# Fitting a nanobody to an acidic face of octanoyltransferase

This site on a Planctomycetota octanoyltransferase mixes exposed carboxylates with small hydrophobic patches and neighbouring arginines. A binder has to cover the greasy surface without stranding those charges away from water or a partner. All structures and effects described here came from computed predictions, not measurements.

Target sequence: MTNLRLVNVAVMNSAVKTDSDVVLVESPGRVPFAEIHQHMLDLQAELGTAVDSDLRQRVLLFEPSPVVTLGSGAQGENSILEEAKLSQHGIDRYSVDRGGEATYHGPGQLLAYPVIQLQEHERDLHVLLRNLEEAILLTLGDWNIEGQRDEDNTGVWVGDSKIASVGLSVRRWVTGHGLALYVSGNQEPFQWIIPCGLKNCKITTMESLLGSSVEIPAVEARLKFHLLNLLNRTEVSS

Starting nanobody: DVQLVESGGGLVQPGGSLRLSCAASESKFIRYDMAWYRQGPGEQRELVAVIYLYSPPEYADSVKGRFTISRDNAKNMVYLLMSNLRPEDTAVYYCNRGRSSPWGQGTQVTVSS

The predicted pose of the binder on its target:
Amino acid sequence: MTNLRLVNVAVMNSAVKTDSDVVLVESPGRVPFAEIHQHMLDLQAELGTAVDSDLRQRVLLFEPSPVVTLGSGAQGENSILEEAKLSQHGIDRYSVDRGGEATYHGPGQLLAYPVIQLQEHERDLHVLLRNLEEAILLTLGDWNIEGQRDEDNTGVWVGDSKIASVGLSVRRWVTGHGLALYVSGNQEPFQWIIPCGLKNCKITTMESLLGSSVEIPAVEARLKFHLLNLLNRTEVSS
Amino acid sequence: DVQLVESGGGLVQPGGSLRLSCAASESKFIRYDMAWYRQGPGEQRELVAVIYLYSPPEYADSVKGRFTISRDNAKNMVYLLMSNLRPEDTAVYYCNRGRSSPWGQGTQVTVSS
């Protein structure tokens, strides 16, 4: 059973107009977290409020600037172990409306934020969270990495180490946030917070497990493929 | 209270060019998808072009290759450059955020010999 604390749902009037099968994929590469996060919020609001909107659903694929996000399950500043180290490294903190606890995002992580309008038959948040995990598992499989789910926690692990996080917000049946896959890079800032809501949550990356370089664009292409299939969406062709 | 103000319309001969402008009252408006629409007499508004933040623009088939949408972040402006205009491009042109903003007055484009 999925812990719904990892999903923050705000449902009002259901005035949804949708082209439900089609998404625009936006892949800006490295981007300031505050900018892409505000873009996600704007899309989520516009898709949820316009009766006959012409706005396209999105999948945002990006590598963020360093940030700590505090989800709805976080204990506020009590989720920070080493405030001085965050400040010294210029890592800002944001409260966000996704489910879940505190987490770190930064270079070497590939984030995928589907901003999609859920059709009536898709409105099972349990299934959505498991589909995000499945997209990660299939992507890891393309590099011969065997990941696992945890019965009580969302995310993906290899052995005792977490390699991906998952958390959603849903507003007027439009999704926000999504997943982060730890591909490469220095993930030391996880040691400065209480991630996963668990003491001693170990973190790993694809590069660490493989012992060789892994290119984020290659992982992005595979993650996009698996995620779109699992969400039953097709990318806009031009 | 966000207002969108269209300008740059006018009378032009077939084959001519015009540049339409869209001004928004809020400085953060440039961070949205923006669209141009047009409406001929007795017709419904139709989508003409969309400009995205992180993707190439999209165009209606009837204007592809002739119209170009662009933005100027410093001026908080969106433009529609219309080239090789045809009589069937005659309409009132509006900008909007995918129908989620209030409609402005629009700007009349008339293509006539």

Residues are numbered sequentially along each chain, not by an antibody scheme. At the start, the binder's CDR1 lay against the target helix bearing Glu35 and Asp42. Its CDR2 reached between that helix and the strand containing Leu24 and Glu26, while CDR3 met target Glu46 and the loop around Asp54. Each variant was compared with its parent, the best design at that point. All mutations were in the binder.

## His54 and Thr100

Histidine in place of Tyr54 (CDR2), with threonine in place of Ser100 (CDR3), was predicted to diminish binding sharply. The tyrosine had nestled among target Glu26, Pro28, Val31, Ile36 and His39, and the serine had hydrogen-bonded to target Glu46. No reliable complex emerged. A smaller, more polar ring may have suited that largely hydrophobic patch poorly, though neither mutation was tested alone.

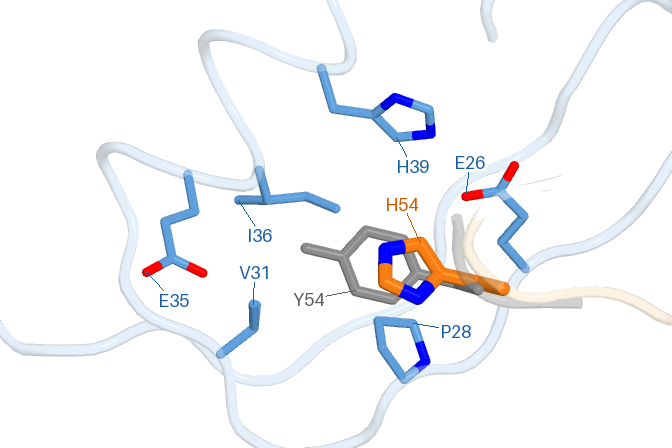
His54 near target Pro28, Val31, Ile36 and His39, with the old side chain gray, the new one orange and target residues blue. Dashes in these pictures mark polar contacts in a single prediction; the description keeps to bonds found in a majority of the models.

## Val31, Thr52 and Phe54

A variant with valine in place of Arg31, threonine in place of Tyr52 and phenylalanine in place of Tyr54 was expected to be a much weaker binder. Its placement was uncertain. In the parent, Arg31 had touched target Glu35, and Tyr52 had covered target Leu24 and Arg58. Shortening both may have removed too much surface.

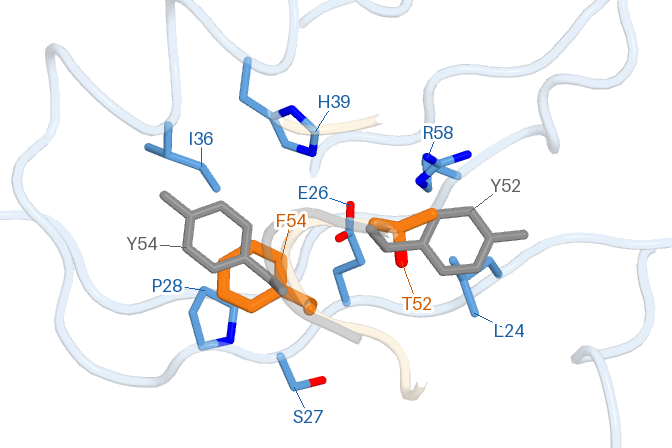
Phe54 and Thr52, overlaid on the parent's pose, near target Leu24, Glu26, Ile36 and Arg58.

## Asn31, Asn54 and Asn55

Asparagine in place of each of Arg31, Tyr54 and Ser55 was expected to hurt badly. The original residues had met target Glu35, the Pro28–Ile36 patch and Leu24, respectively, and the variant found no convincing fit. A small amide was probably a poor substitute for the ring at position 54.

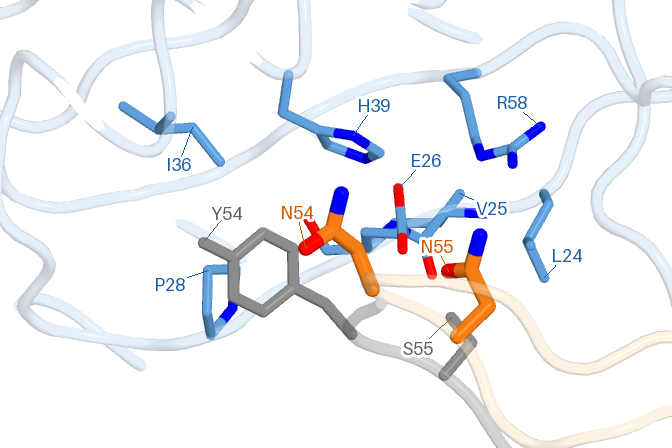
Asn54 and Asn55, overlaid on the parent's pose, beside target Leu24, Glu26, Pro28 and Ile36.

## Lys32 and Met98

Lysine in place of Tyr32 (CDR1) and methionine in place of Gly98 (CDR3) were together predicted to boost binding. Lys32 kept the tyrosine's contact with target Asp42 and added a salt bridge to Glu46. Met98 lost glycine's backbone hydrogen bond to target Ser53 but kept the one to Asp54, and its side chain settled against Asp54 and Leu55.

Elsewhere, binder Arg31 paired with target Glu35, and binder Tyr52 left target Arg58 and hydrogen-bonded to Arg56. Better charge matching and added hydrophobic cover could both have contributed. This variant became the parent.

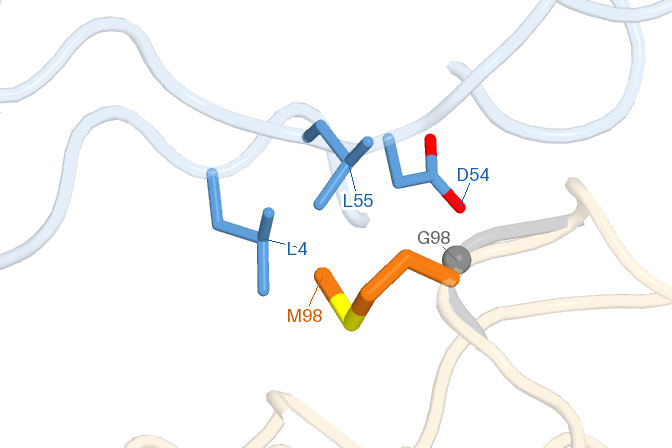
Met98 beside target Asp54 and Leu55, with the previous binder overlaid on the new pose.

## His53 and Asn99

With histidine in place of Leu53 and asparagine in place of Arg99, binding was predicted to diminish greatly. His53 still touched target His39, but Asn99 exchanged a salt bridge with target Asp54 for contact with Ala50. The binder shifted, breaking the Arg31 salt bridge and Met98's backbone bond to target Asp54. The arginine may have helped anchor CDR3 to this acidic loop.

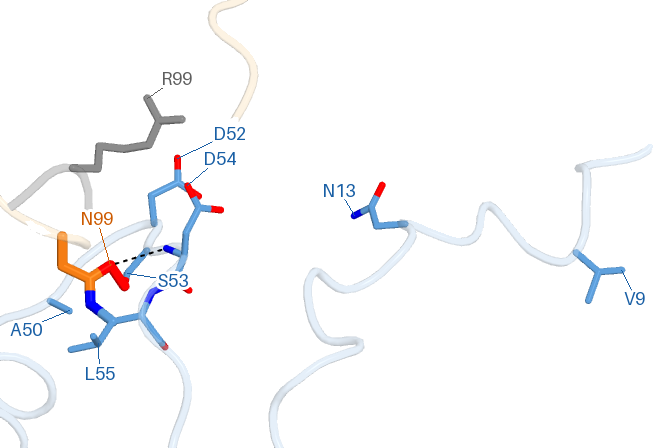
Asn99 by target Ala50, Asp52, Ser53 and Asp54.

## Ala50, Arg52 and Ile98

Alanine in place of Val50, arginine in place of Tyr52 and isoleucine in place of Met98 were expected to hurt severely. No dependable pose was found. Val50 had made no consistent target contact, whereas Tyr52 had bonded to target Arg56 and Met98 had rested on the Asp54 loop. Repulsion between the new arginine and the target's arginines was one plausible cause.

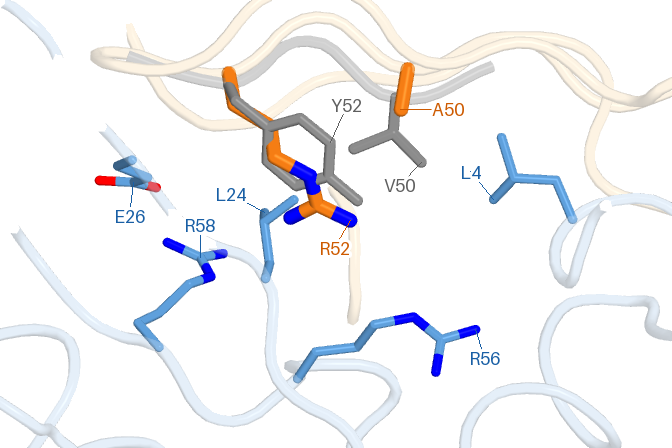
Arg52 and Ala50 with target Leu24, Arg56 and Arg58.

## Val53 and Phe54

Valine in place of Leu53, combined with phenylalanine in place of Tyr54, gave what was expected to be a weaker binder. Both residues retained their contacts, including position 54's backbone hydrogen bond to target Glu26. However, the pose moved, and binder Arg31, Tyr52 and Ser55 lost interactions with target Glu35, Arg56 and Leu24, respectively. The local contacts did not explain that movement.

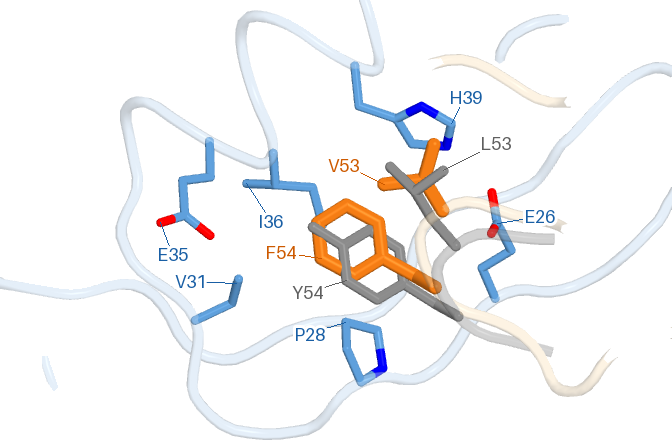
Phe54 and Val53 near target Glu26, Pro28, Ile36 and His39.

## Pro31, Arg52 and Met53

Proline in place of Arg31, arginine in place of Tyr52 and methionine in place of Leu53 were predicted to diminish binding. Pro31 gave up the salt bridge to target Glu35, although Met53 reached that residue as well as His39. Arg52 still touched target Leu24 but brought its positive charge close to Arg56 and Arg58, a likely penalty. In the shifted pose, binder Lys32 switched its salt bridge from target Glu46 to Asp42, and new CDR2 hydrogen bonds apparently did not compensate.

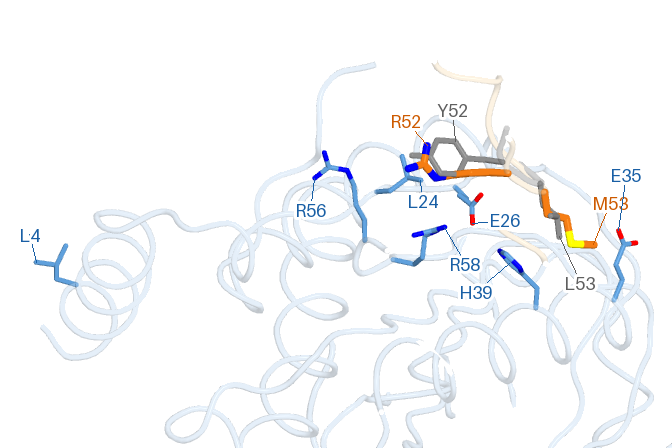
Arg52 and Met53 among target Leu24, Glu35, His39, Arg56 and Arg58.

## Asn32 and Phe54

Putting asparagine in place of Lys32 and phenylalanine in place of Tyr54 was expected to hurt. Phe54 preserved the tyrosine's contacts, but the short, neutral Asn32 only grazed target Asp42 and Glu46. The binder moved, also losing the Arg31 and Arg99 salt bridges and the Tyr52 hydrogen bond. Removing the lysine's charge seemed the likelier cause.

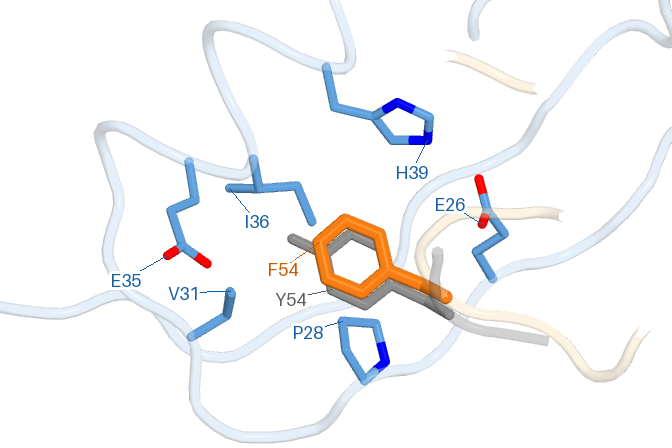
Phe54 among target Glu26, Pro28, Val31, Ile36 and His39.

## Arg32, Glu59 and Pro97

The variant carrying arginine in place of Lys32, glutamate in place of Tyr59 and proline in place of Arg97 was expected to be a weaker binder. Arg32 reproduced the lysine's contacts, position 59 stayed off the interface, and position 97 only brushed target Glu46 before and after. The Arg31 salt bridge and Met98's backbone bond to target Asp54 disappeared. Proline may have distorted the adjacent CDR3 backbone, but its effect was not isolated.

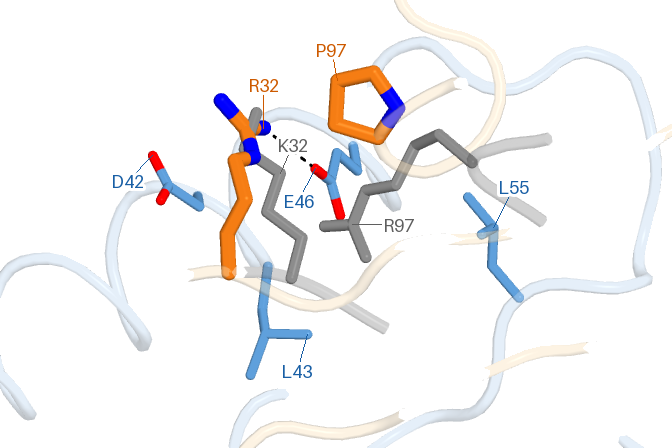
Arg32 and Pro97 near target Asp42, Leu43, Glu46 and Leu55.

## Ile33 and Lys97

Isoleucine in place of Asp33, alongside lysine in place of Arg97, was predicted to diminish binding drastically. The variant could not be placed with confidence. Asp33 had formed a salt bridge with target Arg58, despite lying near the like-charged Glu26. Losing that bridge probably mattered more than exchanging one cation for another at position 97.

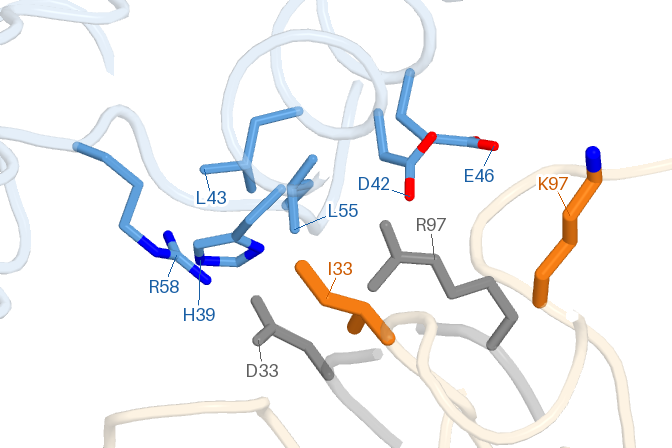
Ile33 and Lys97 with target His39, Glu46, Leu55 and Arg58.

## Asn28, Phe54 and Leu100

Asparagine in place of Lys28, phenylalanine in place of Tyr54 and leucine in place of Ser100 were expected to help. Position 28 made no lasting target contact in either form. Phe54 kept the ring's contacts and added target Glu35. Where serine had scarcely reached target Glu46, Leu100 lay against Glu46, Ala50, Ser53 and Leu55.

Since Phe54 had also appeared in less favorable variants, the leucine's hydrophobic cover was the more plausible source of the gain. All three mutations passed into the new parent.

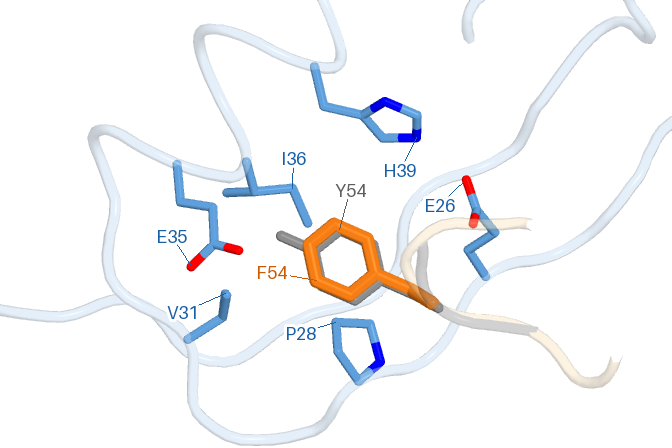
Phe54 beside target Glu26, Pro28, Val31, Glu35, Ile36 and His39.

## Val53 and Ser56

Valine in place of Leu53 with serine in place of Pro56 was predicted to leave binding essentially unchanged. Val53 still met target His39, and position 56 remained out of contact. Binder Tyr52 and Ser55 lost hydrogen bonds and Phe54 no longer touched target Glu35, suggesting that these interactions were dispensable here. The parent was retained.

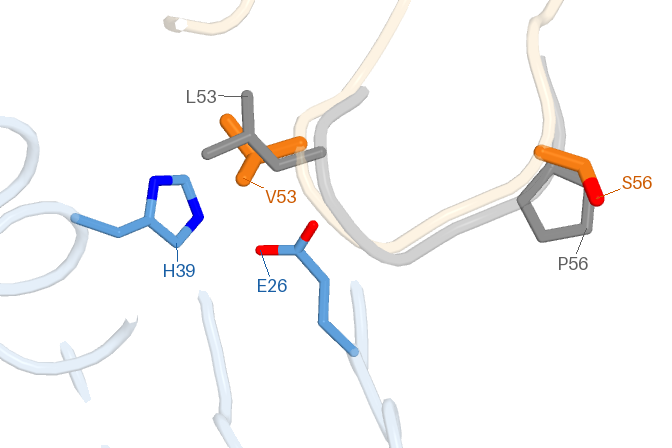
Val53 and Ser56 with target Glu26 and His39.

## Val53, Ala55 and Pro101

Valine in place of Leu53, alanine in place of Ser55 and proline in place of Ser101 were expected neither to help nor to hurt. Val53 again touched target His39, and position 101 stayed clear of the target. Ala55 remained against target Leu24 without serine's hydrogen bond to the Val25 backbone, so that hydroxyl appeared optional. The parent again stood.

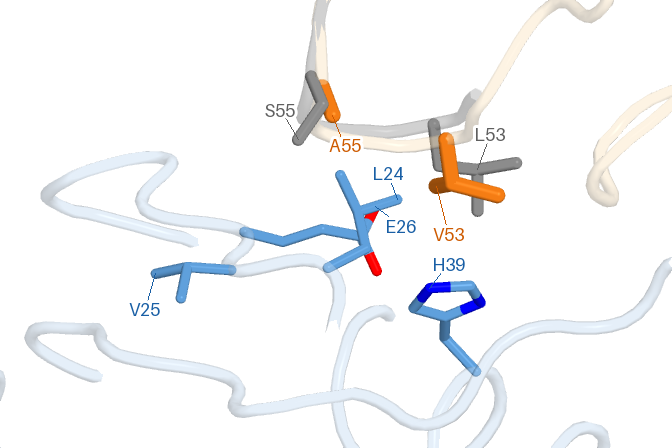
Ala55 and Val53 near target Leu24, Val25 and His39.

## The resulting design

The best design carried Asn28, Lys32, Phe54, Met98 and Leu100. It had a confidently modelled interface and was expected to be a much stronger binder than the starting nanobody.

Final sequence: DVQLVESGGGLVQPGGSLRLSCAASESNFIRKDMAWYRQGPGEQRELVAVIYLFSPPEYADSVKGRFTISRDNAKNMVYLLMSNLRPEDTAVYYCNRMRLSPWGQGTQVTVSS

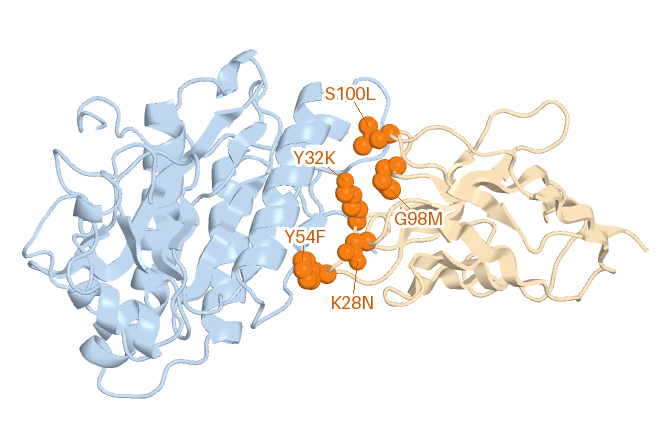
The final complex, with the target pale blue, the binder pale orange and side chains that differ from the start as orange spheres.

## What this target wants

Because mutations came in groups, preferences at single positions remain inferences. The predictions favored charges matched to their local partners: binder Lys32 and Arg97 toward target Glu46, Arg99 toward Asp54, and the acidic Asp33 and Glu58 toward Arg58 and Arg56, respectively.

They also favored hydrophobic cover in two areas. Binder position 54 suited tyrosine or phenylalanine against target Pro28, Val31, Ile36 and His39, with Tyr52 nearby on Leu24. In CDR3, Met98 and Leu100 covered target Leu55, while Met98's backbone and framework Tyr37 hydrogen-bonded to Asp54. Binder position 53 could accept leucine or valine, and position 55 serine or alanine.

The predictions argued against arginine at binder position 52, smaller polar residues at 54, neutralizing Lys32, Asp33 or Arg99, and possibly proline at 97.